The target is a DNA polymerase from Thermus, possibly a single domain of it.

Target sequence: MATSLERDKEAVLQALAPYLQGRGVKLILYGSHARQEAGRGSDLDLALLGPKPLGELLPLLREALEEAPVLRRVDLVDLGEVDPAFRERVLREGVVWAEF

Starting nanobody, numbered sequentially along the chain: QVQLQESGGGLVQAGGSLRLSCAASGRTSSIVAMGWYRQAPGKEREFVATITWIGEPFYADSVKGRFTISRDNAKNTVYLQMNSLKPEDTAVYYCAAYGEKPDEGLKGYRLSEYWGQGTQVTVSS

Predicted starting complex, target first:
Amino acid sequence: MATSLERDKEAVLQALAPYLQGRGVKLILYGSHARQEAGRGSDLDLALLGPKPLGELLPLLREALEEAPVLRRVDLVDLGEVDPAFRERVLREGVVWAEF
Amino acid sequence: QVQLQESGGGLVQAGGSLRLSCAASGRTSSIVAMGWYRQAPGKEREFVATITWIGEPFYADSVKGRFTISRDNAKNTVYLQMNSLKPEDTAVYYCAAYGEKPDEGLKGYRLSEYWGQGTQVTVSS
């Protein structure tokens, strides 16, 4: 039986794949779930790392995630557009969930 | 299991140029990004630049327009071209790499950070 996190992962991948497949983008889990410190109700912190910033695609991806059957609230950021300290934190603690 | 070796540091006059290299060995196919950090005496280590395995570079504001990071995929080596050097750029420069390893609990690949030994850059006025 899949855990709720595993079900959320699958829902995220299904929602994002139509937009990201073939673009060379990695999906990275970070934050409390990646550190294995998450409590009940912890947000699902996700980052994208691709060959170039996503730009106007990012709002579309966020909208797709809002409509997906994901139990947790999802935060999605583009590592191409965040400050260096945040990006390095993600790279130090992150878990790559998929590559599109 | 990634080893990093920096080279190219030295003494240079203000306004000059220097090119740093960092060669990766070991499980280099797992590397998703490499970069440079620096630490001046009495200061915390600070970010300089990174480049992803696809080649997208990111820079600290203090070096934009003066420094260029690049990657030679065939040699698993990254370079930092430093132009218009200032005395404030004086520091030990460290190479870093971020590599993947399997994470069974989260069903993905955990990122791990690897560091080189550092190379001294001194910019005289």

Every structure and outcome here reflects a computed view of the interface, and none was measured in a laboratory.

The first mutant carries E113W in CDR3 and ranks far lower than the starting nanobody, which serves as the template until a better design replaces it. The binder's Glu113 lies against the target's Arg92 and forms a salt bridge with it. Tryptophan removes the charge and adds a bulky ring, and either change could explain why no reliable binding mode is predicted.

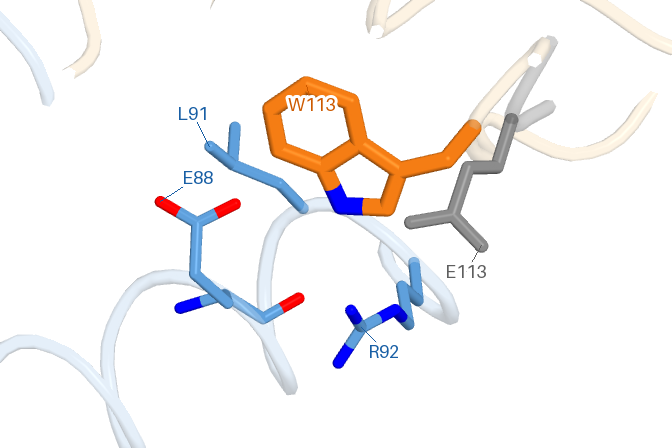
E113W laid onto the template's pose near target Glu88, Leu91 and Arg92, with the old side chain in gray, the new one in orange and target residues in blue. The close-ups each come from a single predicted structure, whose polar contacts are dashed; a bond that most other predictions lack is treated as absent in the text.

The swap E56V, in CDR2, is expected to reduce affinity sharply. In the template, Glu56 rests against the target's Pro51, whereas the valine mutant cannot be placed on the target with confidence. Valine is shorter and branches close to the backbone, so it may lack the reach or the polarity this site needs.

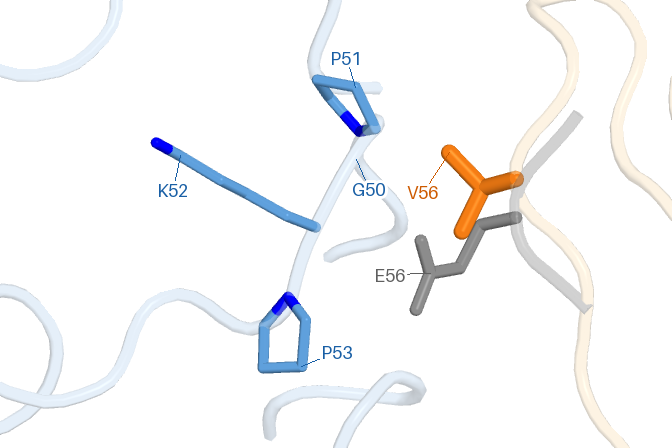
E56V beside target Gly50, Pro51, Lys52 and Pro53.

With Y109E in CDR3, predicted affinity is much lower. Tyr109 makes a backbone-to-backbone hydrogen bond with the target's Val96. Glutamate could in principle keep that bond, yet the modelled complex becomes uncertain. A charge may be poorly tolerated beside the target's nonpolar Val95 and Val96.

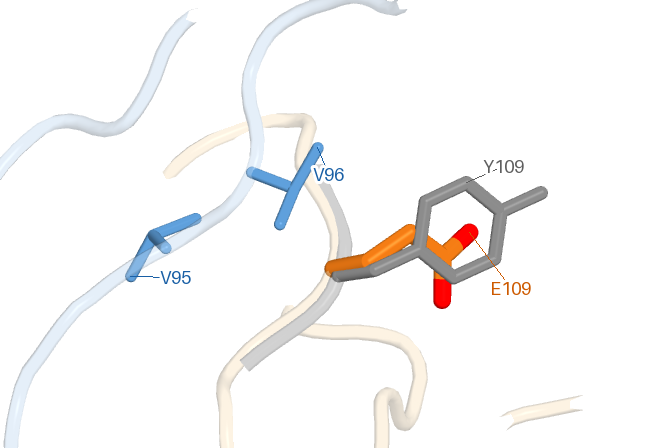
Y109E with target Val95 and Val96.

Y98E, also in CDR3, gives a far poorer predicted binder. Tyr98 hydrogen-bonds to the target's Glu88 and leans on its Leu91. Glutamate would offer less surface to the leucine and bring like charges together, a plausible reason that the mutant finds no convincing orientation.

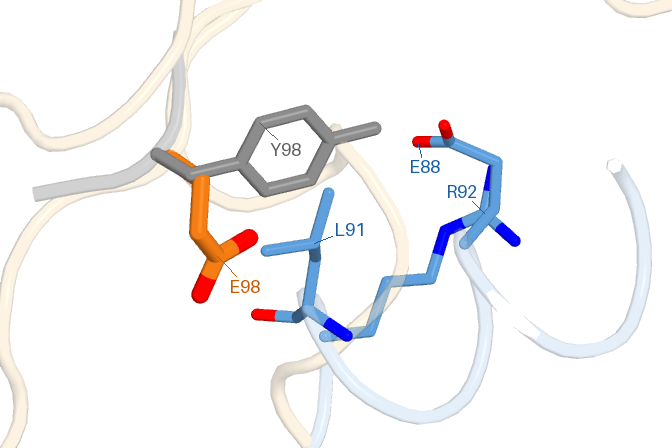
Y98E overlaid on the template's pose, with target Glu88, Leu91 and Arg92.

The CDR3 swap L111V is expected to hurt greatly. Leu111 nestles among the target's Ile28, Leu91, Gly94 and Val96, and its backbone hydrogen-bonds to that of Gly94. With valine, no dependable complex emerges. Although also hydrophobic, valine is a carbon shorter and probably cannot fill this hollow while the backbone stays paired.

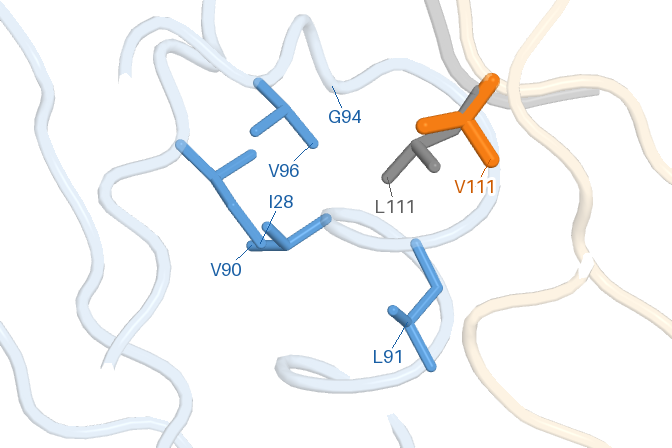
L111V laid onto the template's pose among target Ile28, Val90, Leu91, Gly94 and Val96.

The Y98R mutant ranks far below the template. Arginine might seem a natural partner for the target's Glu88, but the tyrosine's hydrogen bond and its contact with Leu91 give way to an ill-defined complex. A flexible, charged chain may be a poor substitute for a flat ring, particularly with the target's Arg92 nearby.

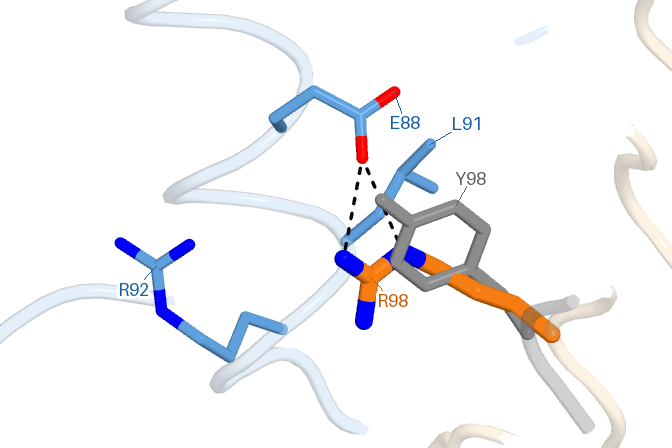
Y98R near target Glu88, Leu91 and Arg92.

Back in CDR2, E56L makes predicted affinity much lower. Leucine is closer to glutamate in length than valine is and might be expected to cover the target's Pro51, but again the binder has no trustworthy placement. The two swaps together suggest that polarity or charge matters here, perhaps because the target's Lys52 is close, although the template shows no salt bridge to it.

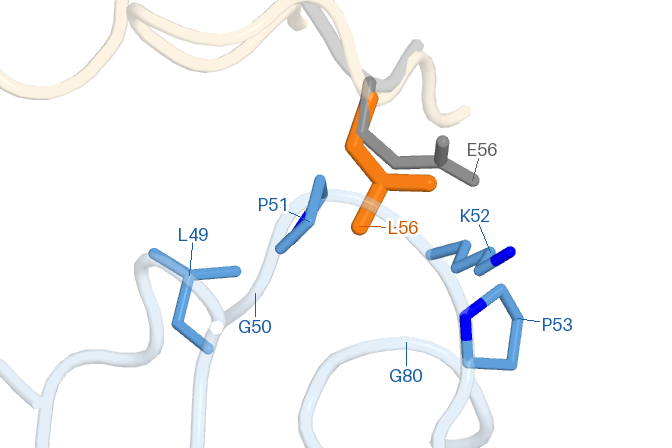
E56L with target Leu49, Gly50, Pro51, Lys52, Pro53 and Gly80.

Y109A in CDR3 yields a poorer predicted binder. Alanine preserves the backbone hydrogen bond to the target's Val96, while over in CDR2 the binder's Thr52 loses contact with the target's Leu49. The local contacts do not explain the decline, though the tyrosine ring may help shape the loop. The milder penalty relative to Y109E suggests that glutamate carries a cost beyond removal of the ring.

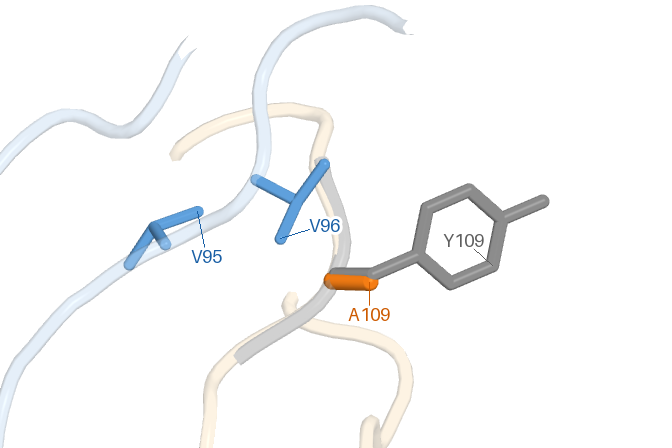
Y109A beside target Val95 and Val96.

The swap G105E, in CDR3, is expected to enhance affinity. Gly105 has no steady contact with the target, whereas glutamate reaches the target's Gln36 and forms a hydrogen bond. Elsewhere, binder Lys107 gains contact with target Glu6, binder Thr50 loses its hydrogen bond to Arg87, and binder Glu100 no longer lies against Val96. The gains appear to outweigh the losses, and replacing glycine may also steady the loop. This mutant becomes the template.

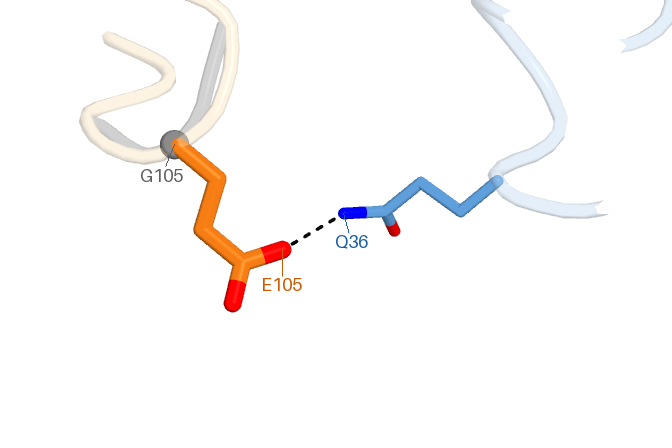
G105E with target Gln36.

On the new template, the CDR3 swap R110L ranks far lower. Arg110 hydrogen-bonds to the target's backbone at Ala34 and Glu93 and lies along Val95. Leucine could supply nonpolar contact, but its side chain cannot donate hydrogen bonds to backbone carbonyls, which probably explains why the prediction settles on no clear complex.

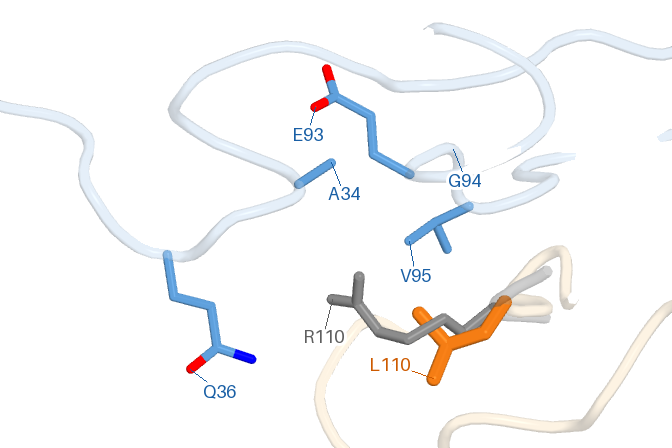
R110L near target Ala34, Gln36, Glu93, Gly94 and Val95.

R110F, at the same position, is expected to reduce affinity severely. Phenylalanine offers more surface than leucine for the target's Val95, yet the binding mode is again unresolved. Size alone does not seem to replace arginine's polar links to the target's backbone.

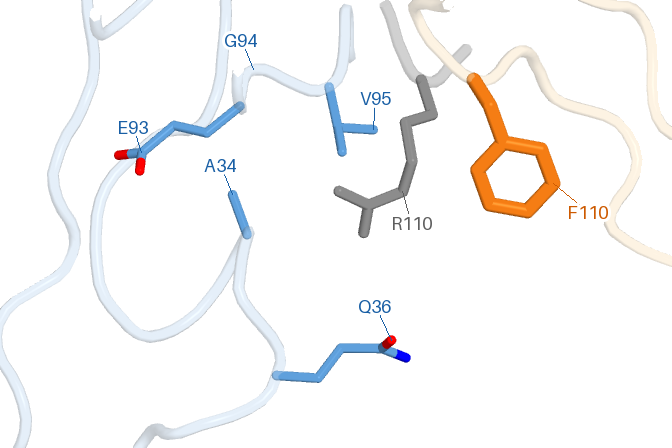
R110F overlaid on the template's pose, with target Ala34, Gln36, Glu93, Gly94 and Val95.

The CDR2 mutant T52N is a much poorer predicted binder. Thr52 sits against the target's Leu49, and with asparagine the nanobody has no well-supported position. Both residues are small and polar, but threonine has a methyl group that suits a leucine neighbor, and an amide is probably a poor replacement for it.

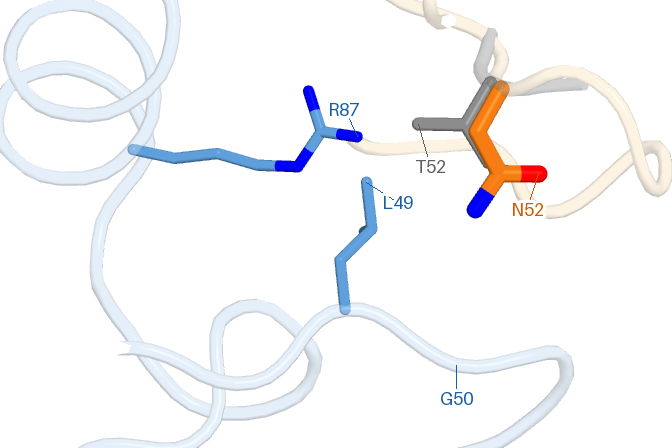
T52N beside target Leu49, Gly50 and Arg87.

With A33V in CDR1, predicted affinity is higher. Ala33 only grazes the target's Leu91, while valine packs against it, apparently filling a small gap with its extra methyl groups. In CDR2, Glu56 firms up its contact with the target's Pro51, and Phe58 gains one with Pro84. The template now carries G105E/A33V.

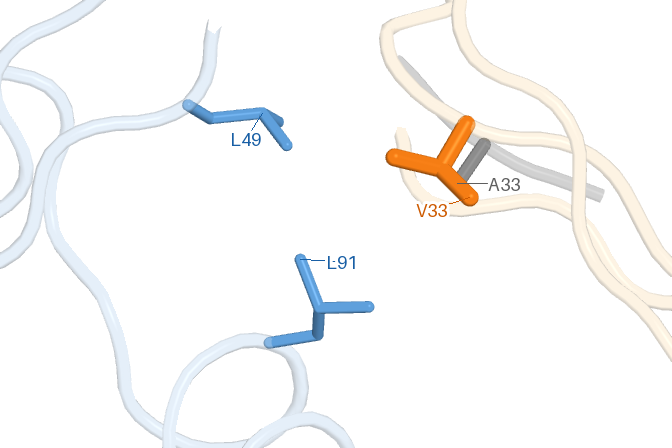
A33V with target Leu49 and Leu91.

K107L, in CDR3, is expected to help. Lys107 touches the target's Glu6 and uses its backbone to hydrogen-bond to Lys9. Leucine keeps these interactions and also packs against Leu5 and Lys9 on the same helix. It probably suits the hydrocarbon parts of these side chains, and it removes a positive charge near Lys9. Next door, binder Leu106 trades contact with the target's Leu29 for Gln36. The swap joins the template.

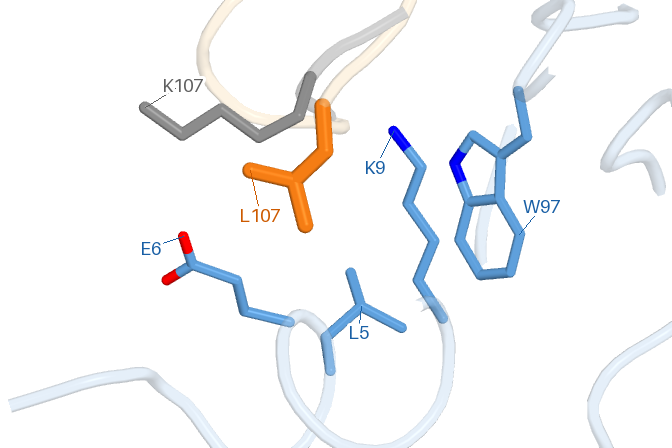
K107L among target Leu5, Glu6, Lys9 and Trp97.

The CDR3 mutant Y98H ranks lower than this template. Tyr98 now lies against the target's Arg92 as well as Leu91, and still hydrogen-bonds to Glu88. Histidine retains only the Leu91 contact, so its smaller ring seems too short to span the site.

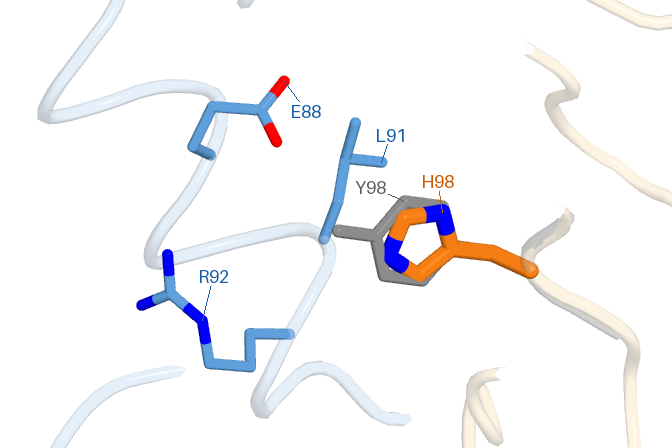
Y98H with target Glu88, Leu91 and Arg92.

For L106T in CDR3, predicted affinity is far lower. Leu106 contacts the target's Ala34, Gln36 and Val95, and its backbone hydrogen-bonds to Trp97. Threonine keeps all of this except the contact with Gln36, against which binder Glu105 now packs. So modest a change does not account for the size of the drop, though a smaller, more polar side chain may bury less hydrophobic surface.

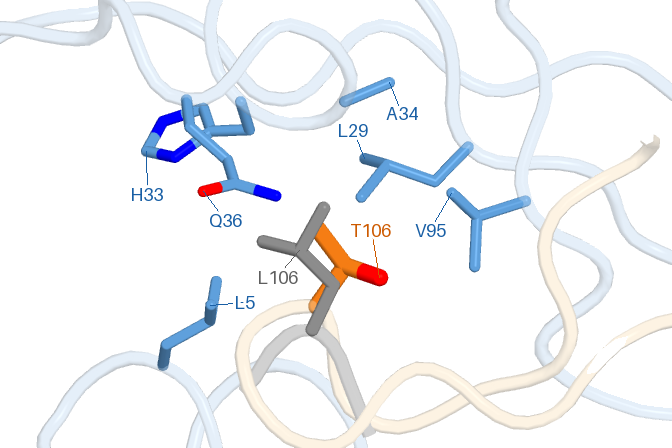
L106T near target Leu5, Leu29, His33, Ala34, Gln36 and Val95.

The CDR3 swap Y98K is expected to hurt badly. Lysine replaces the hydrogen bond to the target's Glu88 with a salt bridge and still touches Leu91, but no longer Arg92. Other binder residues lose packing too: Val33 against Leu91, the framework's Tyr37 against Glu88, and Phe58 against Pro84. A new charge pair apparently cannot make up for a looser fit around it.

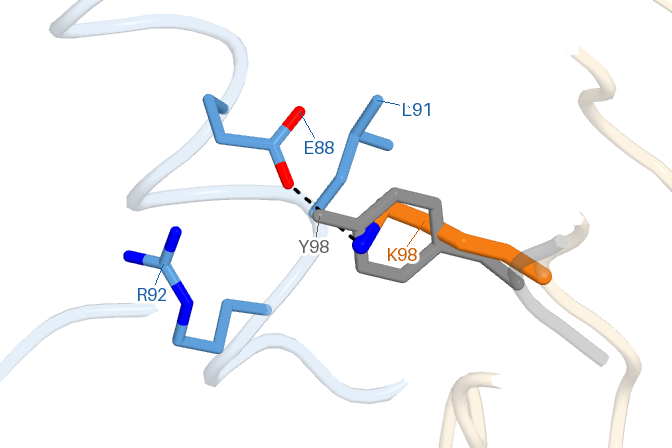
Y98K beside target Glu88, Leu91 and Arg92.

Y98F, at the same site, gives a poorer predicted binder. Phenylalanine still lies against the target's Leu91 and Arg92 but lacks the hydroxyl that bonds to Glu88. Binder Val33 also loses contact with Leu91, while Glu56 gains one with the target's Lys52. Since the two side chains differ only in that hydroxyl, its hydrogen bond probably contributes beyond what the ring provides.

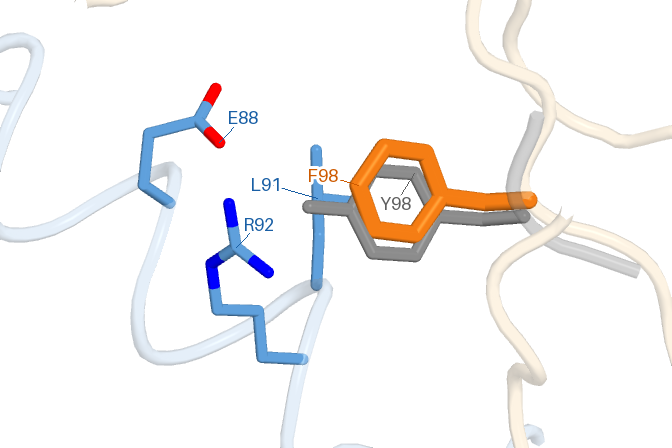
Y98F near target Glu88, Leu91 and Arg92.

The best design overall is A33V/G105E/K107L, which ranks far higher than the starting nanobody and has a confidently predicted interface.

Its sequence: QVQLQESGGGLVQAGGSLRLSCAASGRTSSIVVMGWYRQAPGKEREFVATITWIGEPFYADSVKGRFTISRDNAKNTVYLQMNSLKPEDTAVYYCAAYGEKPDEELLGYRLSEYWGQGTQVTVSS

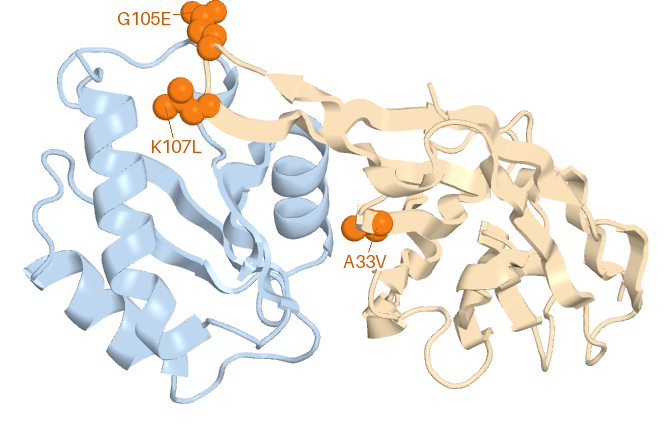
The whole complex, with the target in pale blue, the binder in pale orange and the side chains of A33V/G105E/K107L as orange spheres.

Against this target, the predictions favor an interface carried largely by CDR3. Tyrosine is preferred at binder position 98 over every alternative tried, with a ring for the target's Leu91 and Arg92 and a hydroxyl for Glu88. Leucines suit positions 106, 107 and 111, and arginine at 110 reaches the target's backbone. Tyr109 and Leu111 pair their backbones with the target's Val96 and Gly94, yet their side chains matter too. Glutamate is favored at 105, facing the target's Gln36, and at 113, beside Arg92, although the starting salt bridge there appears only as packing in the best design.

Outside CDR3, the predictions favor valine at 33 against the target's Leu91, threonine at 52 against Leu49, and glutamate at 56 beside Pro51. The binder's aromatic Tyr37, Phe47 and Phe58 cover the target's helix around Pro84, Arg87 and Glu88, though no swap tests them. The changes to avoid are charged residues at 98, glutamate or alanine at 109, shorter side chains at 106 and 111, asparagine at 52, and hydrophobic replacements at 56, 110 and 113. Added nonpolar surface is expected to help where it extends packing and leaves existing hydrogen bonds intact.